The target was a ketosteroid isomerase homolog from Pseudomonadota, possibly a single domain of it: MNIEIIHLTSQWDKSVANCDSGSLAKDYIENVEVFDIGTQLVGCEKYKALWNSCFPYFGKSPKVSRRKVKLYAGNDLAFMHFYSKVSGSKIANPDEQPWCRTTVCFQKLSGEWFVVHEHVSMPIDFEKGVPALIMGEP

The starting binder was a 118-residue nanobody, numbered sequentially here rather than by an antibody scheme: QVQLVESGGGLVQAGGSLRLSCAASRSTISDYTLGWYRQAPGKQRELVADITVLGDTYYADSVKGRFTIARDNAKNTAYLQMNSLKPEDTAVYYCNAESLTAVEPDLWGQGTQVTVSS

This is the structural model for those sequences.
């Protein structure tokens, strides 16, 4: 159970490292809903387009880092949450990148696990109206 | 019952190296975040390094660049390579396996002493 979702996540990371948006979306349902840091979208085509627009900013072999990983799985529903960030050859100081908070929701359909929802956020400093960046070890 | 057993501790001169091992029995470690904690006399236990199920590593600032954590899921073992040891690294080192879910308890080893003489 957990090993299937961990494997799916590992394959997703390889797709990011290869800058391959098609492979990256292979385990997402067609009408997946994504709440991203700067936008929201519905559908695999928009999800792939979002990633294609991001890859140039990371450079070569983007790497996904995750901290405080928790996974809760039933028979046909699961969710995983963690702190995450993506770095690459264009990121001069990866240790100085802020963390995002990410939740990924999965559903088992016809014996296979799919991502049905993904939520990525940063906290907000309400007084200043800007992100309250998560730095260091979360 | 799963148990973690540390080995590789001992006495070493400053500037030396040690490699700690943590072997798990009767279960696999593939579903755990593996970590090393240390506790010096009179101090609180602190996280030294860990490595997630996805291979992400963390190092405390005090050991960054000197220590390297690794996991070998096939051998059911975690490693901590400790280089350029300092007297302040003297502590009991504990292996920890953190469960993926908050409803299951973490696993702890009994600890191994590392002593670094000046």
């Amino acid at each position: 159970m957990n090993i299937e979702i961990i494997h799916l996540t590992s394959q997703w990371d390889k797709s990011v490292a290869n800058c391959d948006s098609g492979s990256l979306a292979k385990d997402y349902i067609e009408n997946v809903e994504v709440f991203d840091i700067g936008t929201q979208l519905v559908g695999c085509e928009k999800y792939k387009a979002l990633w294609n627009s991001c890859f140039p900013y990371f450079g070569k072999s983007p790497k996904v880092s995750r901290r405080k990983v928790k996974l809760y799985a039933g028979n046909d529903l699961a969710f995983m949450h963690f702190y995450s960030k993506v770095s690459g050859s264009k990121i001069a100081n990866p240790d100085e990148q802020p963390w995002c908070r990410t939740t990924v929701c999965f559903q088992k359909l016809s014996g296979e696990w799919f991502v049905v929802h993904e939520h990525v956020s940063m906290p907000i400093d309400f007084e200043k109206g800007v992100p309250a960046l998560i730095m260091g070890e979360p | 019952q799963v148990q973690l057993v540390e080995s590789g501790g001992g006495l070493v001169q400053a500037g030396g190296s040690l490699r700690l091992s943590c072997a798990a029995s009767r279960s696999t470690i593939s579903d755990y975040t593996l970590g090393w904690y240390r506790q010096a006399p009179g101090k609180q236990r602190e996280l030294v390094a860990d490595i997630t199920v996805l291979g992400d590593t963390y190092y405390a600032d005090s050991v960054k660049g000197r220590f390297t954590i690794a996991r070998d899921n096939a051998k059911n073992t975690a490693y901590l390579q400790m280089n350029s040891l300092k007297p302040e690294d003297t502590a009991v080192y504990y292996c920890n396996a953190e469960s993926l879910t908050a409803v299951e308890p973490d696993l702890w080893g009994q600890g191994t002493q590392v002593t670094v003489s000046s």

The site combined a helical stretch of the target, including I6, T9 and S10, with the largely strand segment from K63 to Y72. In the binder's CDR2, L54 lay against target T9, S10 and R66, D56 against S65 and R66, and Y58 against R67 and E137, while D50 formed a salt bridge with R67. CDR3 ran alongside target V69 to Y72. Every structure here was modelled, and every binding outcome is a prediction drawn from those models, not a measurement.

The first design carried A102P in CDR3, and predicted binding remained comparable. A102 had made a backbone hydrogen bond to target Y72. Proline, which has no amide hydrogen to donate, instead packed against target K70 and Y72, and binder L100 reached target I6. The gains may have offset the loss, and the starting sequence remained the working design.

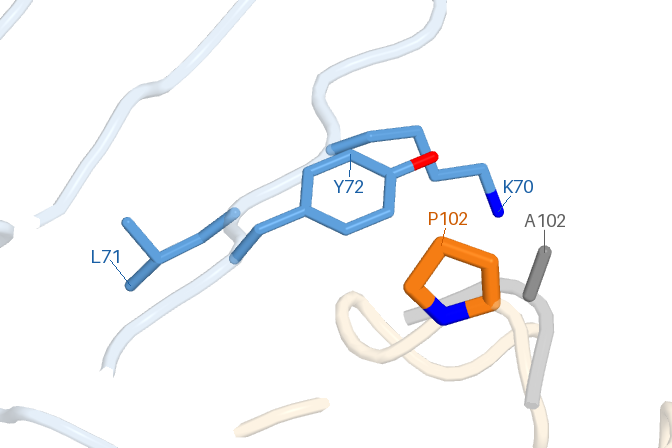
A102P beside target K70, L71 and Y72, with the old side chain in gray, the new one in orange and target residues in blue. These views use one predicted model apiece and draw its polar contacts as dashes; a bond that most other predictions lack is treated as absent in the text.

The L100F mutant, also in CDR3, was expected to bind less avidly than the working design. L100 had rested on target V69 and L71, with a backbone-to-backbone hydrogen bond to L71. Phenylalanine gave no reliable model of the complex, so it is only an inference that a rigid ring suited this aliphatic surface poorly.

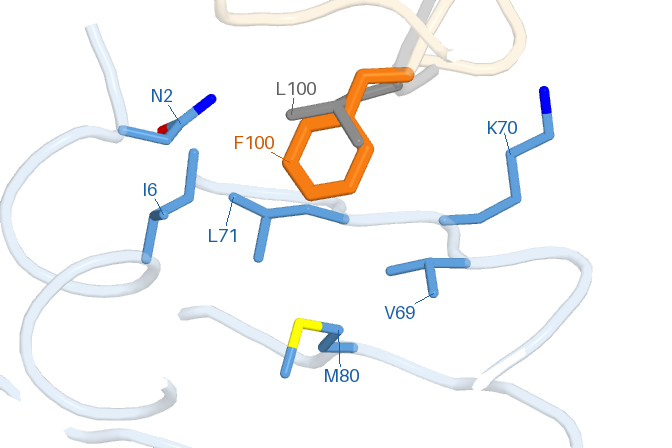
L100F with target N2, I6, V69, K70, L71 and M80.

For L54V in CDR2, the computed outcome was negative for binding. Leucine had touched target T9, S10 and R66, and the variant could not be placed with confidence. Valine is hydrophobic too, but shorter, and may have failed to reach the same surface.

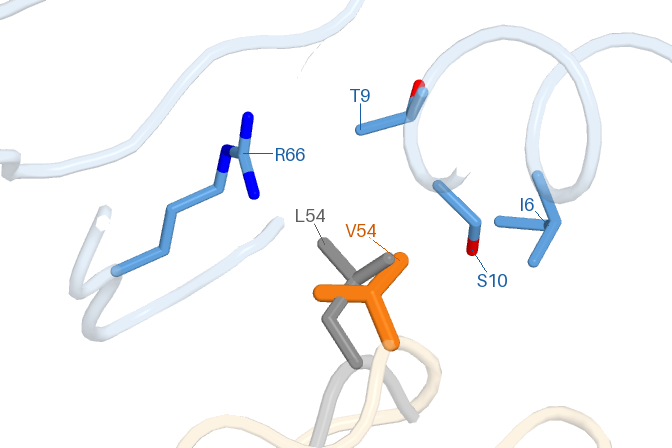
L54V with target I6, T9, S10 and R66.

With D50Y in CDR2, predicted binding deteriorated. The substitution removed the carboxylate that had paired with target R67 and put a bulky, neutral ring in its place. No dependable pose emerged, so lost charge pairing and crowding both remained possible causes.

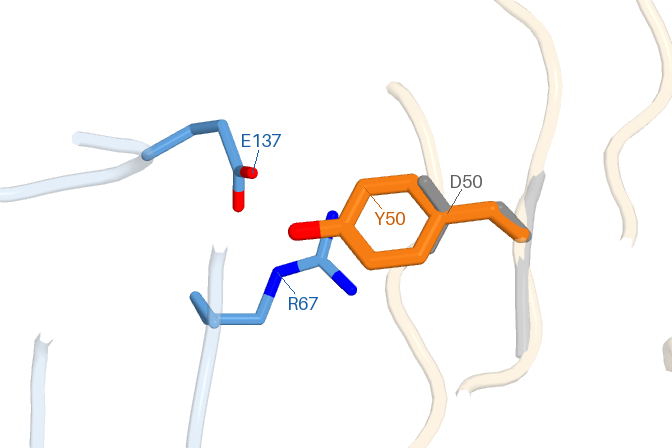
D50Y laid onto the earlier design's pose, with target R67 and E137.

The L54F mutant was expected to bind more avidly than the working design. Phenylalanine kept leucine's contacts with target T9 and R66, left S10, and extended to I6, V69 and M80. The larger ring appeared to fill a hydrophobic patch between helix and strands. Binder V53 and L100 also settled against target I6, and A102 against Y72, although the backbone hydrogen bonds from binder S99 and A102 were lost. This became the working design.

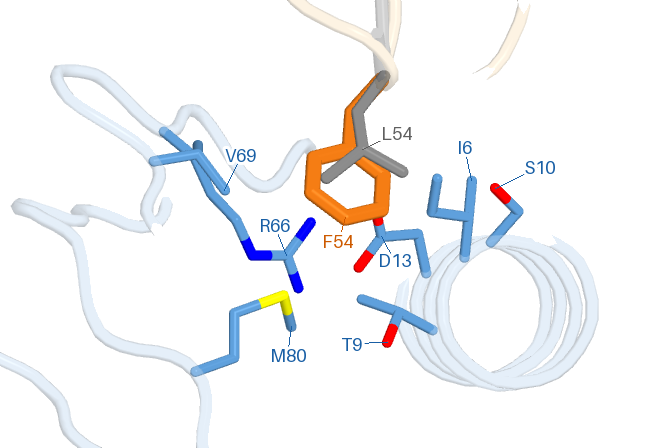
L54F with target I6, T9, S10, D13, R66, V69 and M80.

Computed against the new working design, Y58I in CDR2 was negative for binding. Tyrosine had lain against target R67 and E137, whereas isoleucine left the pose uncertain. A flat ring with a polar tip plausibly suits these long, charged side chains better than a short, branched hydrocarbon does.

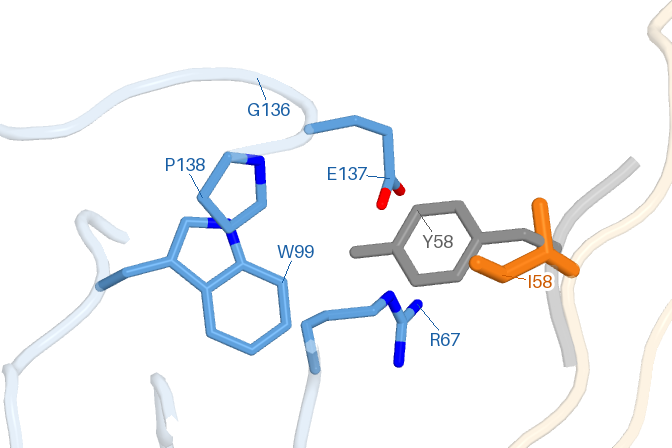
Y58I with target R67, W99, G136, E137 and P138.

Modelled binding deteriorated after T52Y in CDR2. Threonine had only grazed target R66 and R67, and tyrosine packed against R67, but its neighbours rearranged. Binder D50 lost its salt bridge to R67 and Y58 its packing there, while D56 exchanged a hydrogen bond to the R66 backbone for a salt bridge with R67. Binder D31 and L100 also picked up target M1. The ring seemed to disrupt more than it contributed.

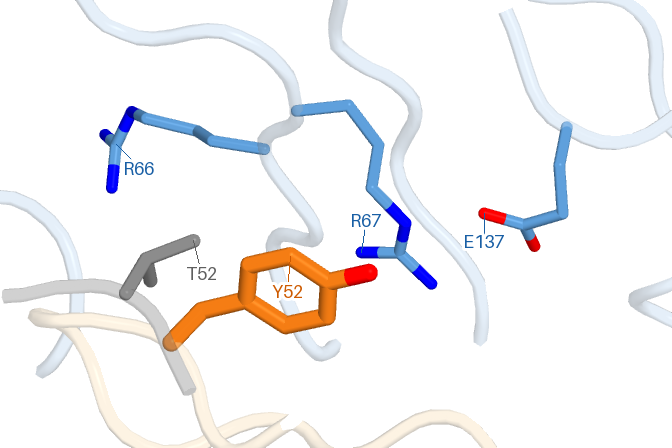
T52Y with target R66, R67 and E137.

The mutant combining T52R, F54G and L100A was expected to bind far less avidly, and it had no credible pose. Glycine and alanine stripped away side chains that had covered target I6, V69 and their neighbours, while arginine brought positive charge toward target R66 and R67. Any of these could have hurt, and their effects could not be separated.

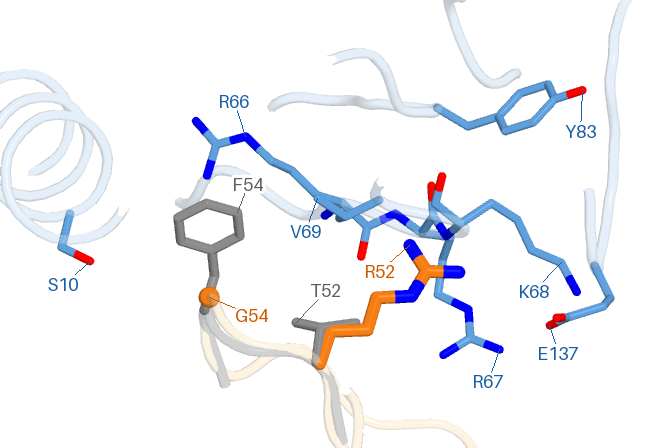
F54G and T52R laid onto the earlier design's pose, with target S10, R66, R67, K68, V69, Y83 and E137.

For L100Y, the computed outcome was strongly negative for binding. Leucine had been nestled against target I6, V69 and L71, and tyrosine yielded no trustworthy complex. Together with L100F, this suggested too little room for an aromatic ring, perhaps at the expense of the backbone pairing with target L71.

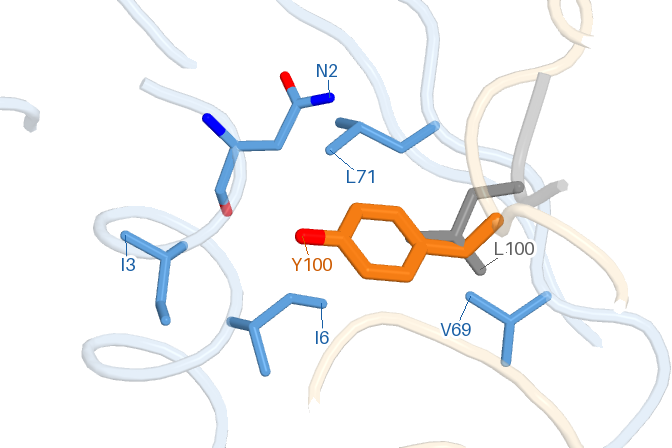
L100Y with target N2, I3, I6, V69 and L71.

After D31H in CDR1, Y58R and T101L in CDR3, predicted binding deteriorated. R58 formed a salt bridge with target E137 but also sat close to the like-charged R67. Binder D50 lost its bridge to R67, and V53 slipped off target I6. H31 gave up aspartate's faint contact with target N2 and I6, and L101 stayed as peripheral as threonine had been. Repulsion was a plausible cause, though Y58R was not tested alone.

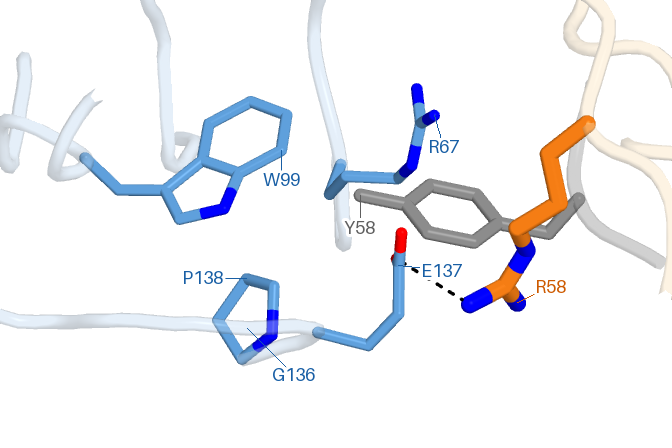
Y58R with target R67, W99, G136, E137 and P138.

The L100I mutant was expected to bind more avidly and became the working design. Isoleucine met the same target residues as leucine, I6, V69 and L71, and kept the backbone hydrogen bond to L71, while binder Y58 lost its packing on target R67. These contacts did not explain the gain. Isoleucine's branching near the backbone favors an extended conformation, which may have suited pairing with the target strand.

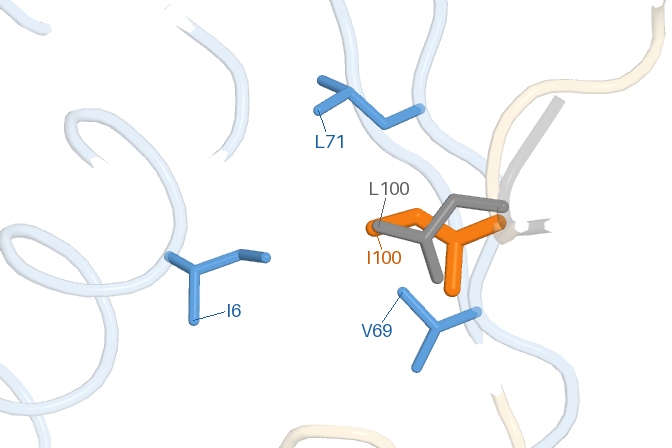
L100I with target I6, V69 and L71.

For S30A in CDR1 together with T101D and V103T in CDR3, the computed outcome was positive for binding. A30, like serine, only brushed target I3 and I6. T101 had packed against target N2, whereas D101 merely skimmed N2 and L71, and binder position 103 had no lasting contact either way. Nothing in these contacts accounted for the improvement or singled out one substitution. The whole set was carried into the working design.

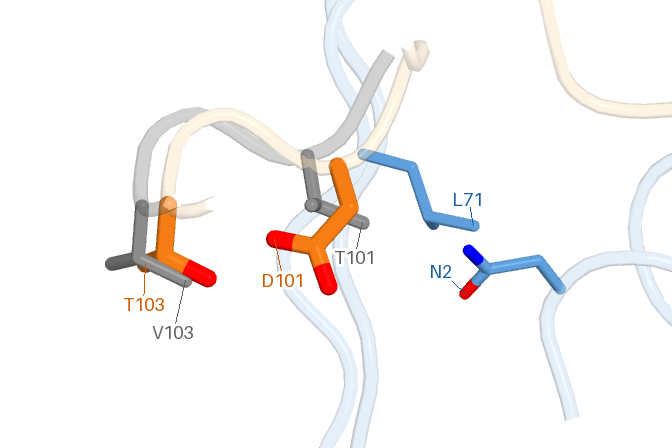
T101D and V103T with target N2 and L71.

Predicted binding deteriorated sharply after F54N. The ring had spanned target I6, T9, R66, V69 and M80, and without it no convincing pose was found. A small polar amide would be a poor match for that largely hydrophobic patch, consistent with the earlier preference for phenylalanine over leucine and for leucine over valine.

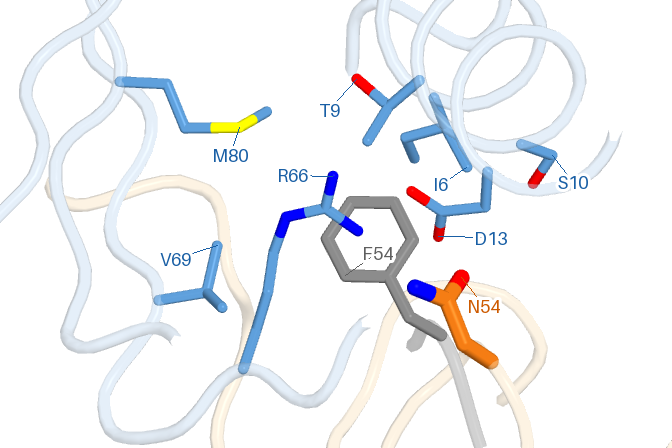
F54N with target I6, T9, S10, D13, R66, V69 and M80.

The mutant carrying D56G in CDR2 with E98D and A102T in CDR3 was expected to bind far less avidly. D56 had packed against target S65 and R66 and hydrogen-bonded to the R66 backbone and, through its own backbone, to R67. Glycine kept none of this. D98 preserved the salt bridge to target K70, and T102 added K70 to alanine's contact with target Y72. Elsewhere, framework K64 paired with target D95, and binder D31 lost its packing on target N2. D56G was the likeliest cause, but it was not isolated.

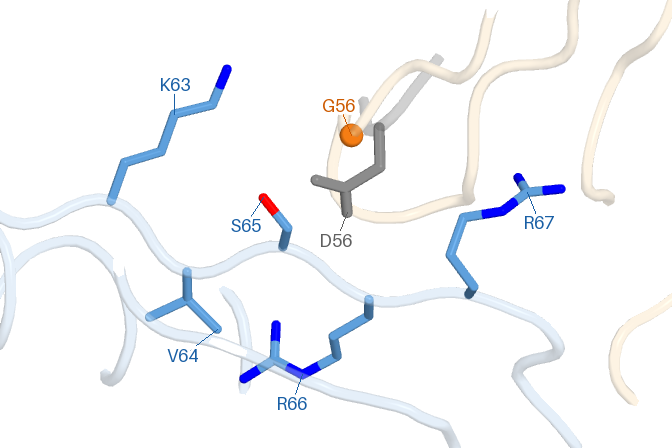
D56G with target K63, V64, S65, R66 and R67.

For T52A, F54V and Y58K together, the computed outcome was strongly negative for binding, and the pose was unresolved. Valine shrank the side chain on the hydrophobic patch, lysine replaced the ring against target E137 with a positive charge near R67, and alanine removed a hydroxyl beside target R66. Valine had already fared poorly at binder position 54, but all could have contributed.

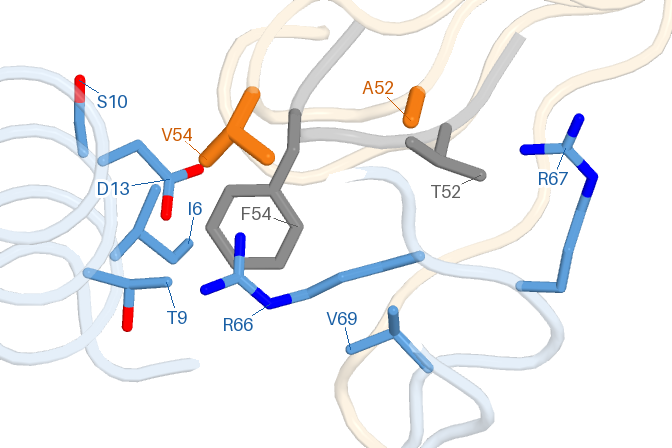
F54V and T52A with target I6, T9, S10, D13, R66, R67 and V69.

With A102Y, modelled binding deteriorated. Tyrosine packed against target Y72 just as alanine had, so the extra bulk found no new partner. The contacts left the decline unexplained.

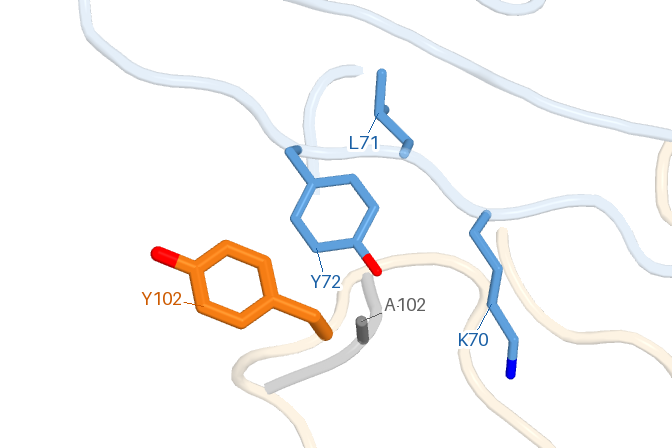
A102Y with target K70, L71 and Y72.

The mutant combining Y32K in CDR1, T52N and S99P was expected to bind more avidly, and all were retained. Where threonine had made only glancing contact, N52 hydrogen-bonded to the backbone of target R66. Binder positions 32 and 99 had no stable target contact before or after, though proline may have stiffened CDR3. Binder A102 gained packing on target K70 and a backbone hydrogen bond to L71, Y58 returned to target R67, and D31 let go of target N2. The gain could be credited only to the set.

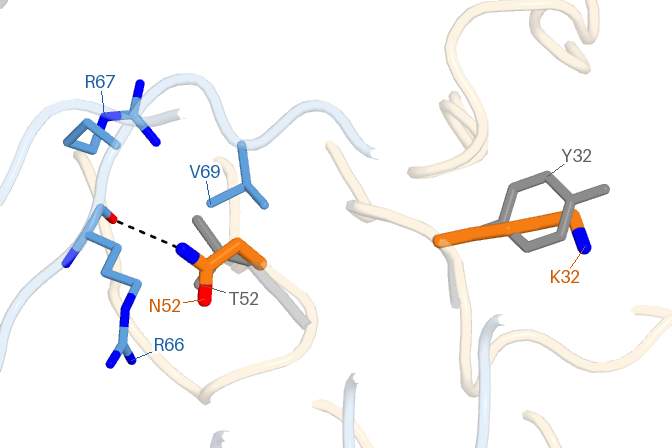
T52N and Y32K with target R66, R67 and V69.

That design was the best overall, with a confidently modelled interface and predicted binding far better than at the start. It carried S30A, Y32K, T52N, L54F, S99P, L100I, T101D and V103T: QVQLVESGGGLVQAGGSLRLSCAASRSTIADKTLGWYRQAPGKQRELVADINVFGDTYYADSVKGRFTIARDNAKNTAYLQMNSLKPEDTAVYYCNAEPIDATEPDLWGQGTQVTVSS

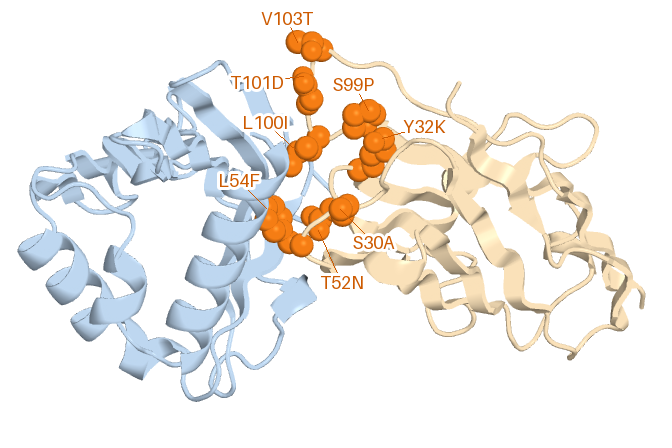
The whole final complex, with the target in pale blue, the binder in pale orange and side chains that differ from the start as orange spheres.

The predictions favored two hydrophobic anchors of different shapes. Binder position 54 did best with a large aromatic side chain against target I6, T9, R66, V69 and M80, and worse with smaller or polar ones. Position 100 did best with a branched aliphatic side chain, isoleucine ahead of leucine, against target I6, V69 and L71, and aromatic rings there were disfavored. Beside it, a compact residue sufficed at 102, where alanine joined I100 in backbone pairing with target L71 and tyrosine was a liability.

Around target K63 to R67, the predictions favored acidic and polar partners. These were binder D50 for the salt bridge to R67, D56 for the R66 backbone and a salt bridge to K63 in the final model, and Y58 across R67 and E137. Asparagine at 52 fitted this pattern, though it was tested only in combination. The models argued against bulky rings at binder positions 50 and 52 and against isoleucine at 58. More tentatively, since the evidence came from combined substitutions, they also argued against removing the side chain at 56 or placing positive charge next to target R67.